The target is gamma-glutamylcyclotransferase from Patellogastropoda.

Target sequence: MGMFLYFSFGSNLLKERIRISNPSAVYQGIGQLKGYRFRYGLPKGMKDPLETRWRGSAATIEKDVSQSVWGTLWTLNDTDRPNLDRQEYTYTPIVVNVVDEKGKNCSCLTYQIKELEEGLALPSPQYKDVVLRGARQSKLPEEYIMFLESLPDNGFEGRVEVYEKVLKLLENNTP

Starting nanobody, numbered sequentially along the chain: EVQLVESGGGLVQAGGSLRLSCVASGIPDDEGPMAWYRQPPGNERDWVATILIGYYNLADSVKGRFTVSRDNAKNTLYLQMNSLEPEDTATYYCWDGENKIWGQGTLVTVSS

A model of the two together, with the target as the first chain:
């Protein structure tokens, strides 16, 4: 019967995306993770980003005392944790302190790629679009959204099956 | 007209430092993201760094060695390059994300 708080900064920023694998997730607002920076990356050992589900790198965070990561807060049941861990199998679960919209410190689960593959790893435009749609949907700070938008992508023009699934869900939710 | 002019390139020995500048002119209200890219000889243009008000990212290959910064009063983007390696040899380009324009580049050559 326990619940936990989850902080998302990647594709799970978008409600339609997180609910594919976590249909009971309950939105709690936005939060700021201080002392970290956002980046795209690949887990060590994954040498070809075009072989991934998203055809590119994915979001992660690194410690950096000068920056912040903005994201969304979600409540999940403890029984959902194994599904989330399986979805994020290339990530390491960590507990971080996130400041919510009211200035309250929240202890949150999040996921980090601890060991990154060296070299330039760019996200696909499709992955980046989902991140940006999620950021806009929850109204993350405008400067942060502009910054995320400015980061490069790999220009992949082919089919990304998970992205098509997200787009269908977005169409079904359009008024 | 809108222009980006890079400067500060040159020949430097491995382990040395250079500071690149990119001066933006003809751009009103230049508050958008700016970036550095580089093109090694015979290769494609690679992303190096992006900066926008309190947020920045650096490519892994330069993390810990390069610093990106911006002086909005001078409309100038900087790239401080320390501990240079021969693999850093490239033409370095400035990019303005708001206007989607490129500078003409400044050549950096790092000798062993």
């Amino acid at each position: 019967m326990g619940m936990f708080l989850y902080f998302s900064f990647g594709s799970n920023l978008l409600k339609e995306r997180i609910r594919i694998s976590n249909p009971s997730a309950v939105y709690q607002g936005i939060g700021q993770l201080k002392g970290y920076r956002f980046r795209y990356g690949l887990p060590k050992g994954m040498k070809d980003p075009l072989e991934t589900r998203w055809r590119g790198s994915a979001a992660t965070i690194e410690k950096d005392v000068s920056q912040s990561v903005w994201g969304t807060l979600w409540t999940l049941n403890d029984t959902d944790r194994p599904n989330l861990d399986r979805q994020e199998y290339t990530y390491t679960p960590i507990v971080v302190n996130v400041v919510d919209e009211k200035g309250k410190n929240c202890s949150c689960l999040t996921y980090q790629i601890k060991e990154l593959e060296e070299g330039l790893a760019l996200p696909s435009p499709q992955y980046k679009d989902v991140v940006l749609r999620g950021a806009r949907q929850s109204k993350l700070p405008e400067e942060y959204i502009m910054f995320l938008e400015s980061l490069p992508d790999n220009g992949f023009e082919g089919r990304v099956e998970v992205y098509e699934k997200v787009l269908k869900l977005l169409e079904n939710n359009t008024p | 007209e809108v222009q980006l002019v890079e400067s500060g390139g040159g020949l430097v020995q491995a382990g040395g430092s250079l500071r690149l500048s990119c001066v933006a002119s003809g751009i009103p209200d230049d508050e958008g993201p700016m970036a550095w890219y580089r093109q090694p000889p015979g290769n494609e243009r690679d992303w190096v760094a992006t900066i926008l008000i309190g947020y920045y990212n650096l490519a892994d290959s330069v993390k810990g060695r390069f610093t990106v910064s911006r002086d909005n009063a001078k409309n100038t983007l900087y790239l401080q390059m320390n501990s240079l390696e021969p693999e850093d040899t490239a033409t370095y380009y400035c990019w303005d994300g708001e206007n989607k324009i490129w500078g003409q580049g400044t050549l950096v050559t790092v000798s062993s």

All structures and binding effects here are computed predictions, with no experimental measurement behind them.

## Step 1: CDR2 position 52

The L52→I variant of the binder is predicted to lose much of its affinity. Leucine lies against the target's E143, M146 and F147, whereas isoleucine yields no reliable binding geometry. The two are the same size, so branching next to the backbone may be what fits this helical surface poorly. L52 stays.

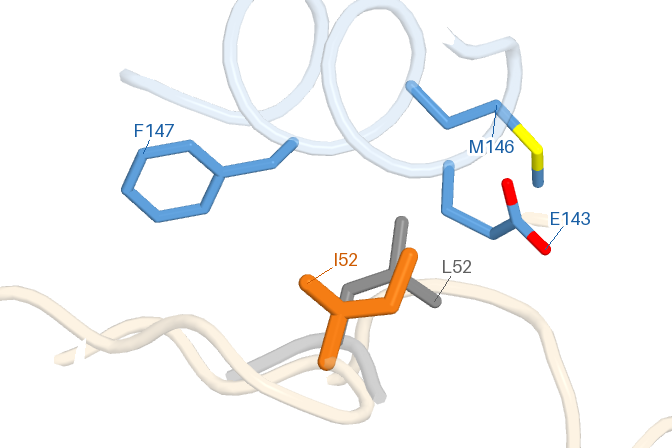
L52→I beside target E143, M146 and F147, with the old side chain gray, the new one orange and target residues blue. Each close-up shows one of several predicted models, with close polar atoms joined by dashes; the text counts only contacts that most of the models share.

## Step 2: CDR3 position 97

Introduce G97→H and what you get is a predicted improvement in binding. Glycine makes no lasting contact, but the histidine ring reaches the target's S150, and the binder's P33 now meets target M146. The added surface probably explains the gain, and H97 is carried forward.

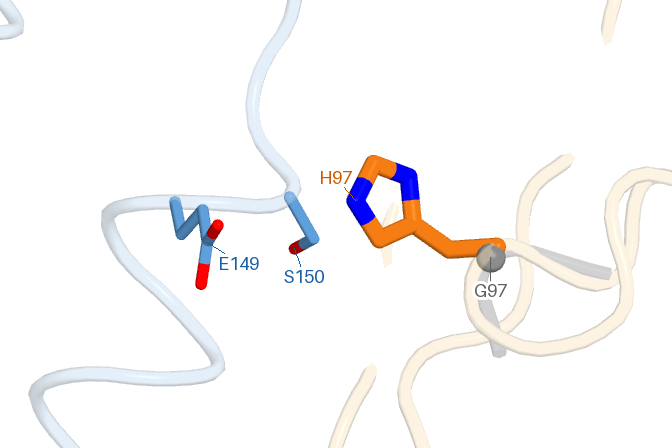
G97→H beside target E149 and S150.

## Step 3: CDR2 position 57

Compared with the best design so far, the binder carrying N57→L shows a large predicted loss of affinity. Asparagine hydrogen-bonds to the backbone of target F38 and rests against F147 and L151. Leucine's side chain cannot form that bond, which may matter in this version of the loop, and the variant cannot be placed with confidence. N57 stays.

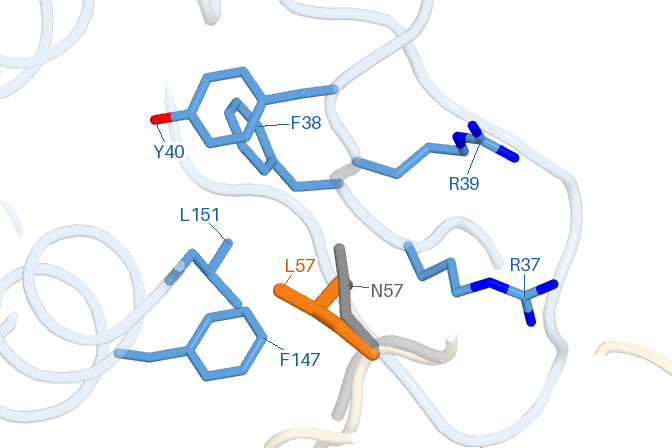
N57→L laid onto the earlier pose, near target F38, R39, F147 and L151.

## Step 4: CDR2 positions 50 and 56

With T50→E + Y56→V, the binder is expected to hold the target far more loosely. T50 touches target L151, while Y56 hydrogen-bonds to target D64 and has a backbone-mediated bond to Q67. The variant has no dependable pose. A charge beside a hydrophobic residue could be costly, as could removing the tyrosine, but the effects cannot be separated. Both edits are dropped.

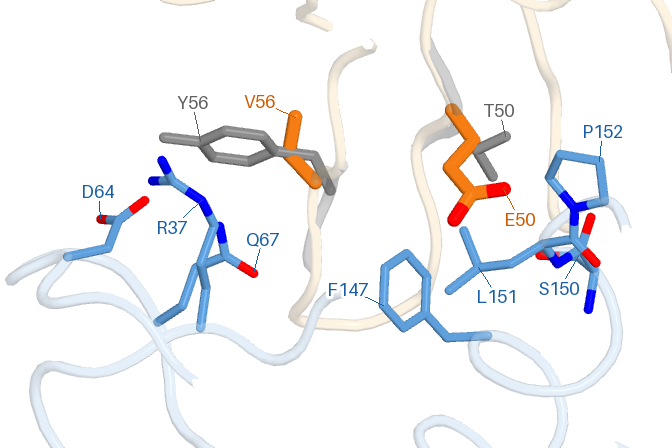
T50→E + Y56→V laid onto the earlier pose, near target D64, Q67 and L151.

## Step 5: CDR2 positions 55 and 57

The Y55→D + N57→Q variant suffers a steep drop in predicted affinity. Y55 lies against target E143, Y144 and F147, and N57 bonds to the backbone of target F38. Aspartate would replace a broad ring with a negative charge near E143, and glutamine would push the amide farther out. Either could explain why no convincing complex emerges, and neither is kept.

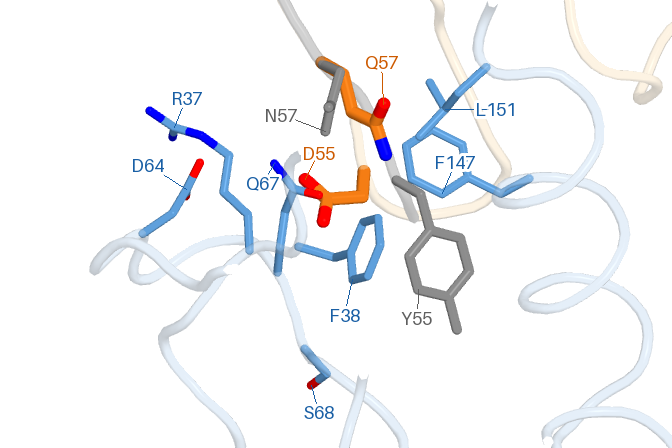
Y55→D + N57→Q laid onto the earlier pose, near target F38, Q67 and F147.

## Step 6: CDR3 position 97

Introduce H97→L and the model gives a sharp decline in binding. Histidine sits against target S150, while the leucine variant has no trustworthy placement. Even glycine allows binding in the model, so lost contact is not the whole story. A branched, nonpolar group may suit this polar spot badly. H97 stays.

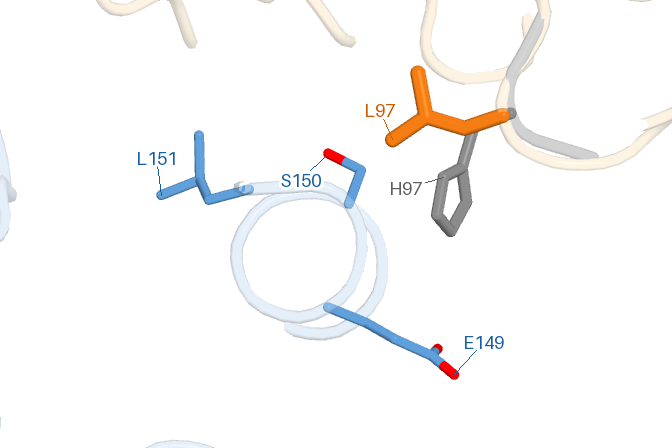
H97→L laid onto the earlier pose, near target E149, S150 and L151.

## Step 7: CDR2 position 54

Against the best design so far, the binder carrying G54→V shows a large computed gain in affinity. Glycine grazes target Q67, and valine only brushes S66 and Q67, too little to explain the result. Nearby, however, binder T50 picks up contact with target F147, and binder I53 with target E143. Replacing a flexible glycine may steady CDR2 against the helix. V54 is carried forward.

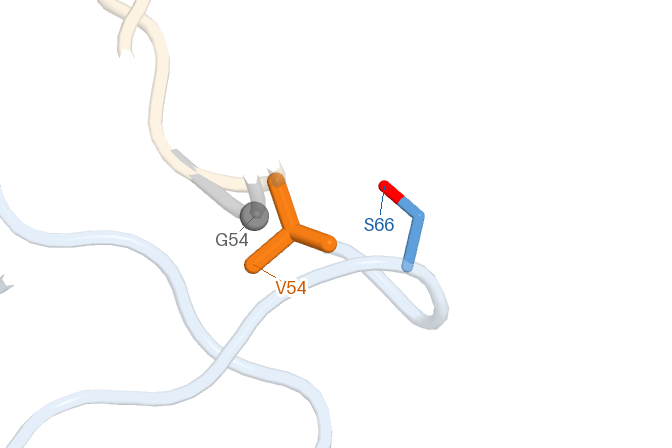
G54→V beside target S66.

## Step 8: CDR2 positions 52 and 54

Once L52→P + V54→P is in place, the binder is predicted to bind far more loosely. It shifts to a different pose, with position 52 leaving target E143, M146 and F147 for F156, and position 54 moving to target G155. Prolines restrict the backbone and lack its hydrogen-bond donor, so the pair probably distorts CDR2. Both are discarded.

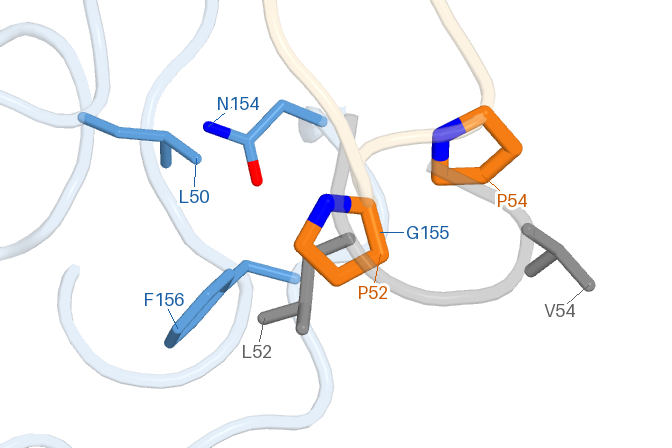
L52→P + V54→P with the old binder laid onto the new pose, near target G155 and F156.

## Step 9: CDR2 positions 53 and 56

The I53→H + Y56→Q variant gains predicted affinity. Histidine keeps isoleucine's contact with target E143 and adds a hydrogen bond to it. Glutamine retains the backbone-mediated bond to target Q67, but gives up tyrosine's packing there and its bond to target D64. A polar partner for the glutamate is a plausible benefit, though neither edit is tested alone. Both are carried forward.

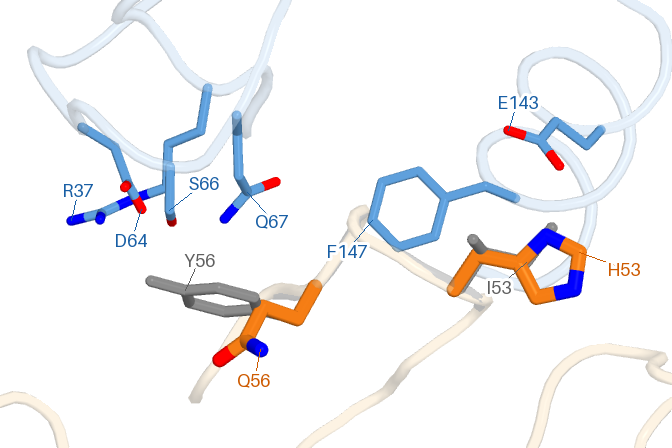
I53→H + Y56→Q near target D64, Q67 and E143.

## Step 10: CDR2 position 57

Introduce N57→E and the expected result is a decline in binding. Glutamate forms a salt bridge with target R37, but also comes close to the like-charged target E62. It loses asparagine's bond to the target's F38 backbone and its contacts with R39, F147 and L151. The salt bridge apparently cannot repay those costs, so N57 stays.

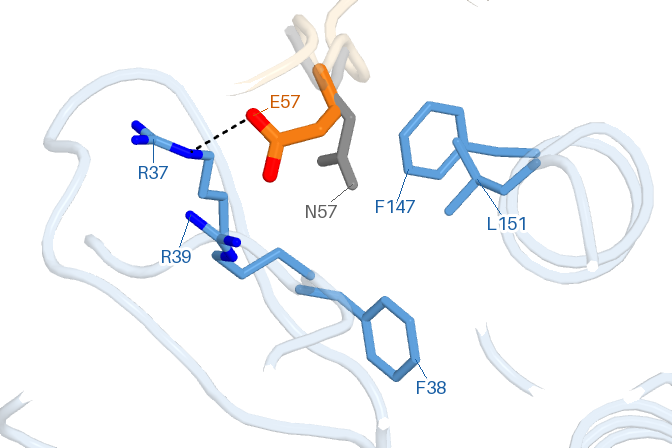
N57→E near target R37, F38 and R39.

## Step 11: CDR2 position 57

In comparison to the best design so far, the binder carrying N57→L shows essentially no change in predicted affinity. Leucine loses the bond to target F38 and the contact with F147, but still rests against R39 and L151. The same edit is very costly in step 3, so the intervening edits at binder positions 53, 54 and 56 may make the loop less reliant on that bond. With nothing gained, N57 stays.

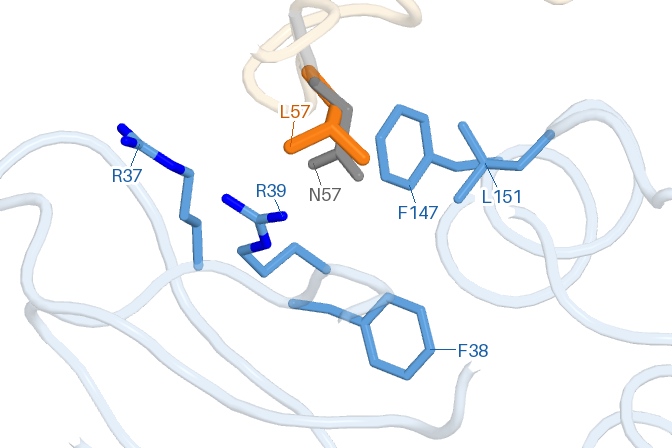
N57→L near target F38, R39, F147 and L151.

## Step 12: CDR2 position 50

With T50→F, the modelled binder holds the target much more loosely. Threonine tucks against target F147 and L151, whereas phenylalanine leaves the binding mode unresolved. These hydrophobic neighbours might seem to invite a ring, but there is probably no room for one. T50 stays.

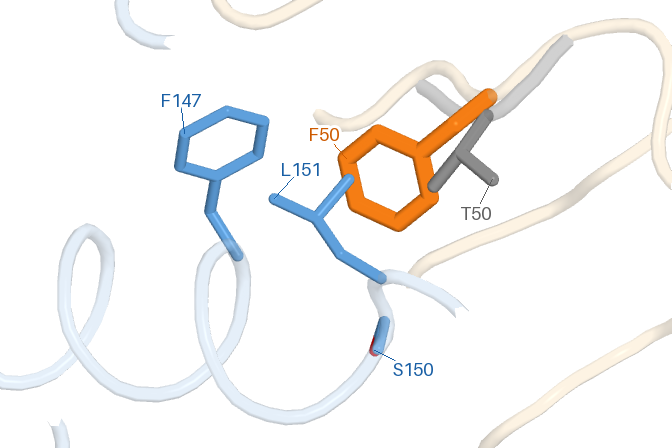
T50→F near target F147, S150 and L151.

## Step 13: CDR2 positions 55 and 57

The Y55→W + N57→F variant is computed to lose a great deal of affinity. Tryptophan still covers target E143, Y144 and F147, but trades tyrosine's hydrogen bond and contact with W70 for a bond to the S68 backbone. Phenylalanine touches target R39, Y40 and L151, without asparagine's F38 bond or F147 contact. Since step 11 tolerates losing those two, added bulk or the loss of W70 is a likelier cause. Neither edit is kept.

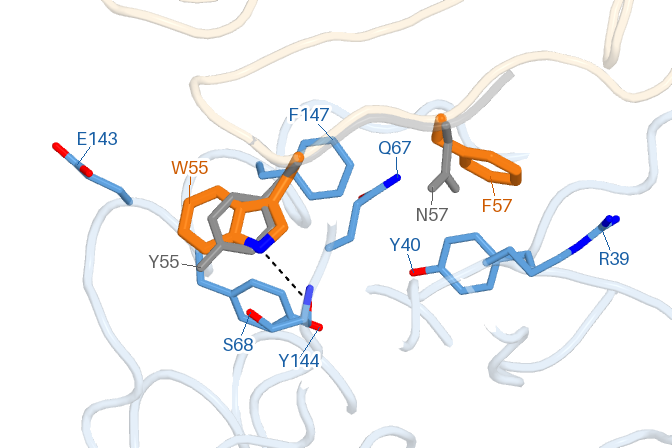
Y55→W + N57→F near target R39, Y40, S68, Y144 and F147.

## Step 14: CDR2 positions 52 and 54

Introduce L52→F + V54→T and you get no real shift in predicted binding. Phenylalanine meets the same target residues as leucine: E143, M146 and F147. Threonine, shaped much like valine, likewise only skims target S66 and Q67. Both swaps appear conservative, although their effects could offset each other. L52 and V54 stay.

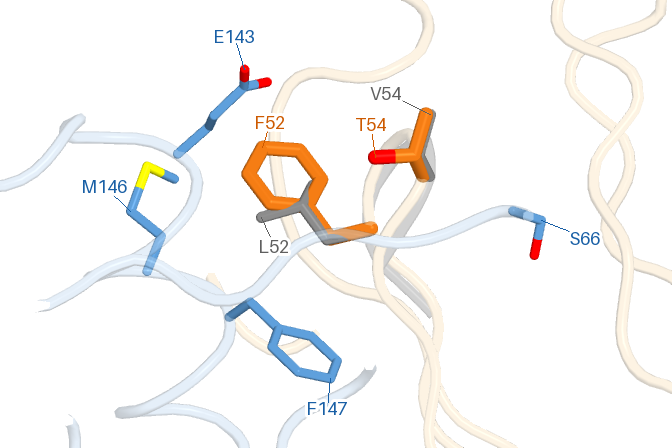
L52→F + V54→T near target S66, E143, M146 and F147.

## Step 15: CDR2 position 53

Relative to the best design so far, the binder carrying H53→S shows about the same computed affinity. Serine touches and hydrogen-bonds to target E143 just as histidine does, suggesting that a donor matters more here than a ring. H53 stays.

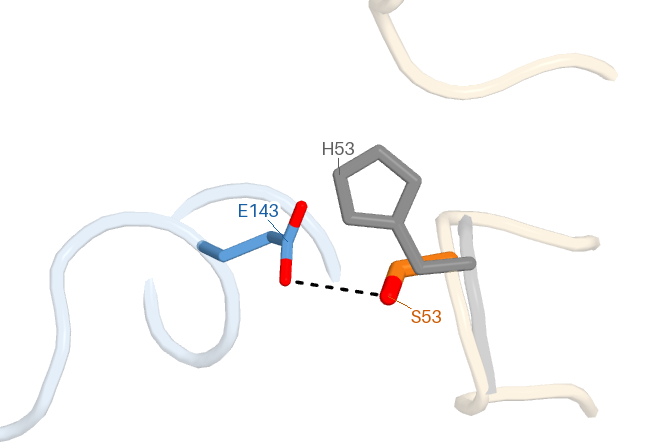
H53→S beside target E143.

## Step 16: CDR1 position 32

Once G32→L is made, the binder is predicted to bind about as before. Glycine and leucine both make only glancing contact with target M146, so the extra bulk seems to find little to engage. G32 stays.

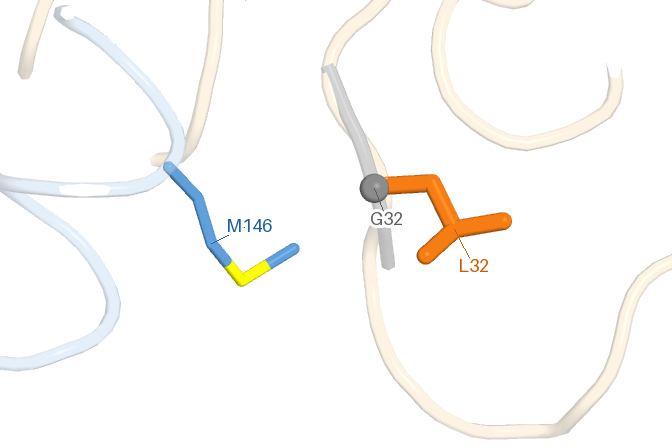
G32→L beside target M146.

## The resulting design

The best design overall carries I53→H + G54→V + Y56→Q + G97→H. It is predicted to bind far better than the starting nanobody, with a confidently modelled interface.

Its sequence: EVQLVESGGGLVQAGGSLRLSCVASGIPDDEGPMAWYRQPPGNERDWVATILHVYQNLADSVKGRFTVSRDNAKNTLYLQMNSLEPEDTATYYCWDHENKIWGQGTLVTVSS

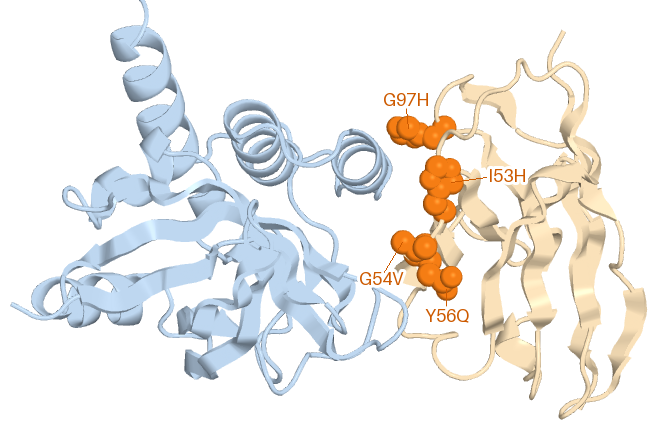
The final complex, with the target pale blue, the binder pale orange and side chains that differ from the start as orange spheres.

## What this target wants

The predictions favor a binder whose CDR2 fits closely against the target helix running from E143 to S150. On the binder, that means a small threonine at 50, leucine or perhaps phenylalanine at 52, and tyrosine at 55, which also hydrogen-bonds to target W70. They favor a hydrogen-bond donor at 53 facing target E143, valine or perhaps threonine at 54, and histidine at 97 against target S150. Binder position 56 can be glutamine, keeping the backbone-mediated link to target Q67. Asparagine is the most dependable choice at 57, where leucine is tolerated only in the later loop.

Untested binder residues complete the modelled interface. P33 meets target M146 and S150, framework W47 meets target L120 and P152, and framework D60 and K63 form salt bridges with target R39 and E62 respectively, although K63 also lies near the like-charged R37 and R39.

The predictions disfavor a bulky ring at binder position 50, isoleucine at 52, glutamate at 57 and leucine at 97. They also argue against paired prolines in CDR2, the combination T50→E + Y56→V, and replacing Y55 and N57 together.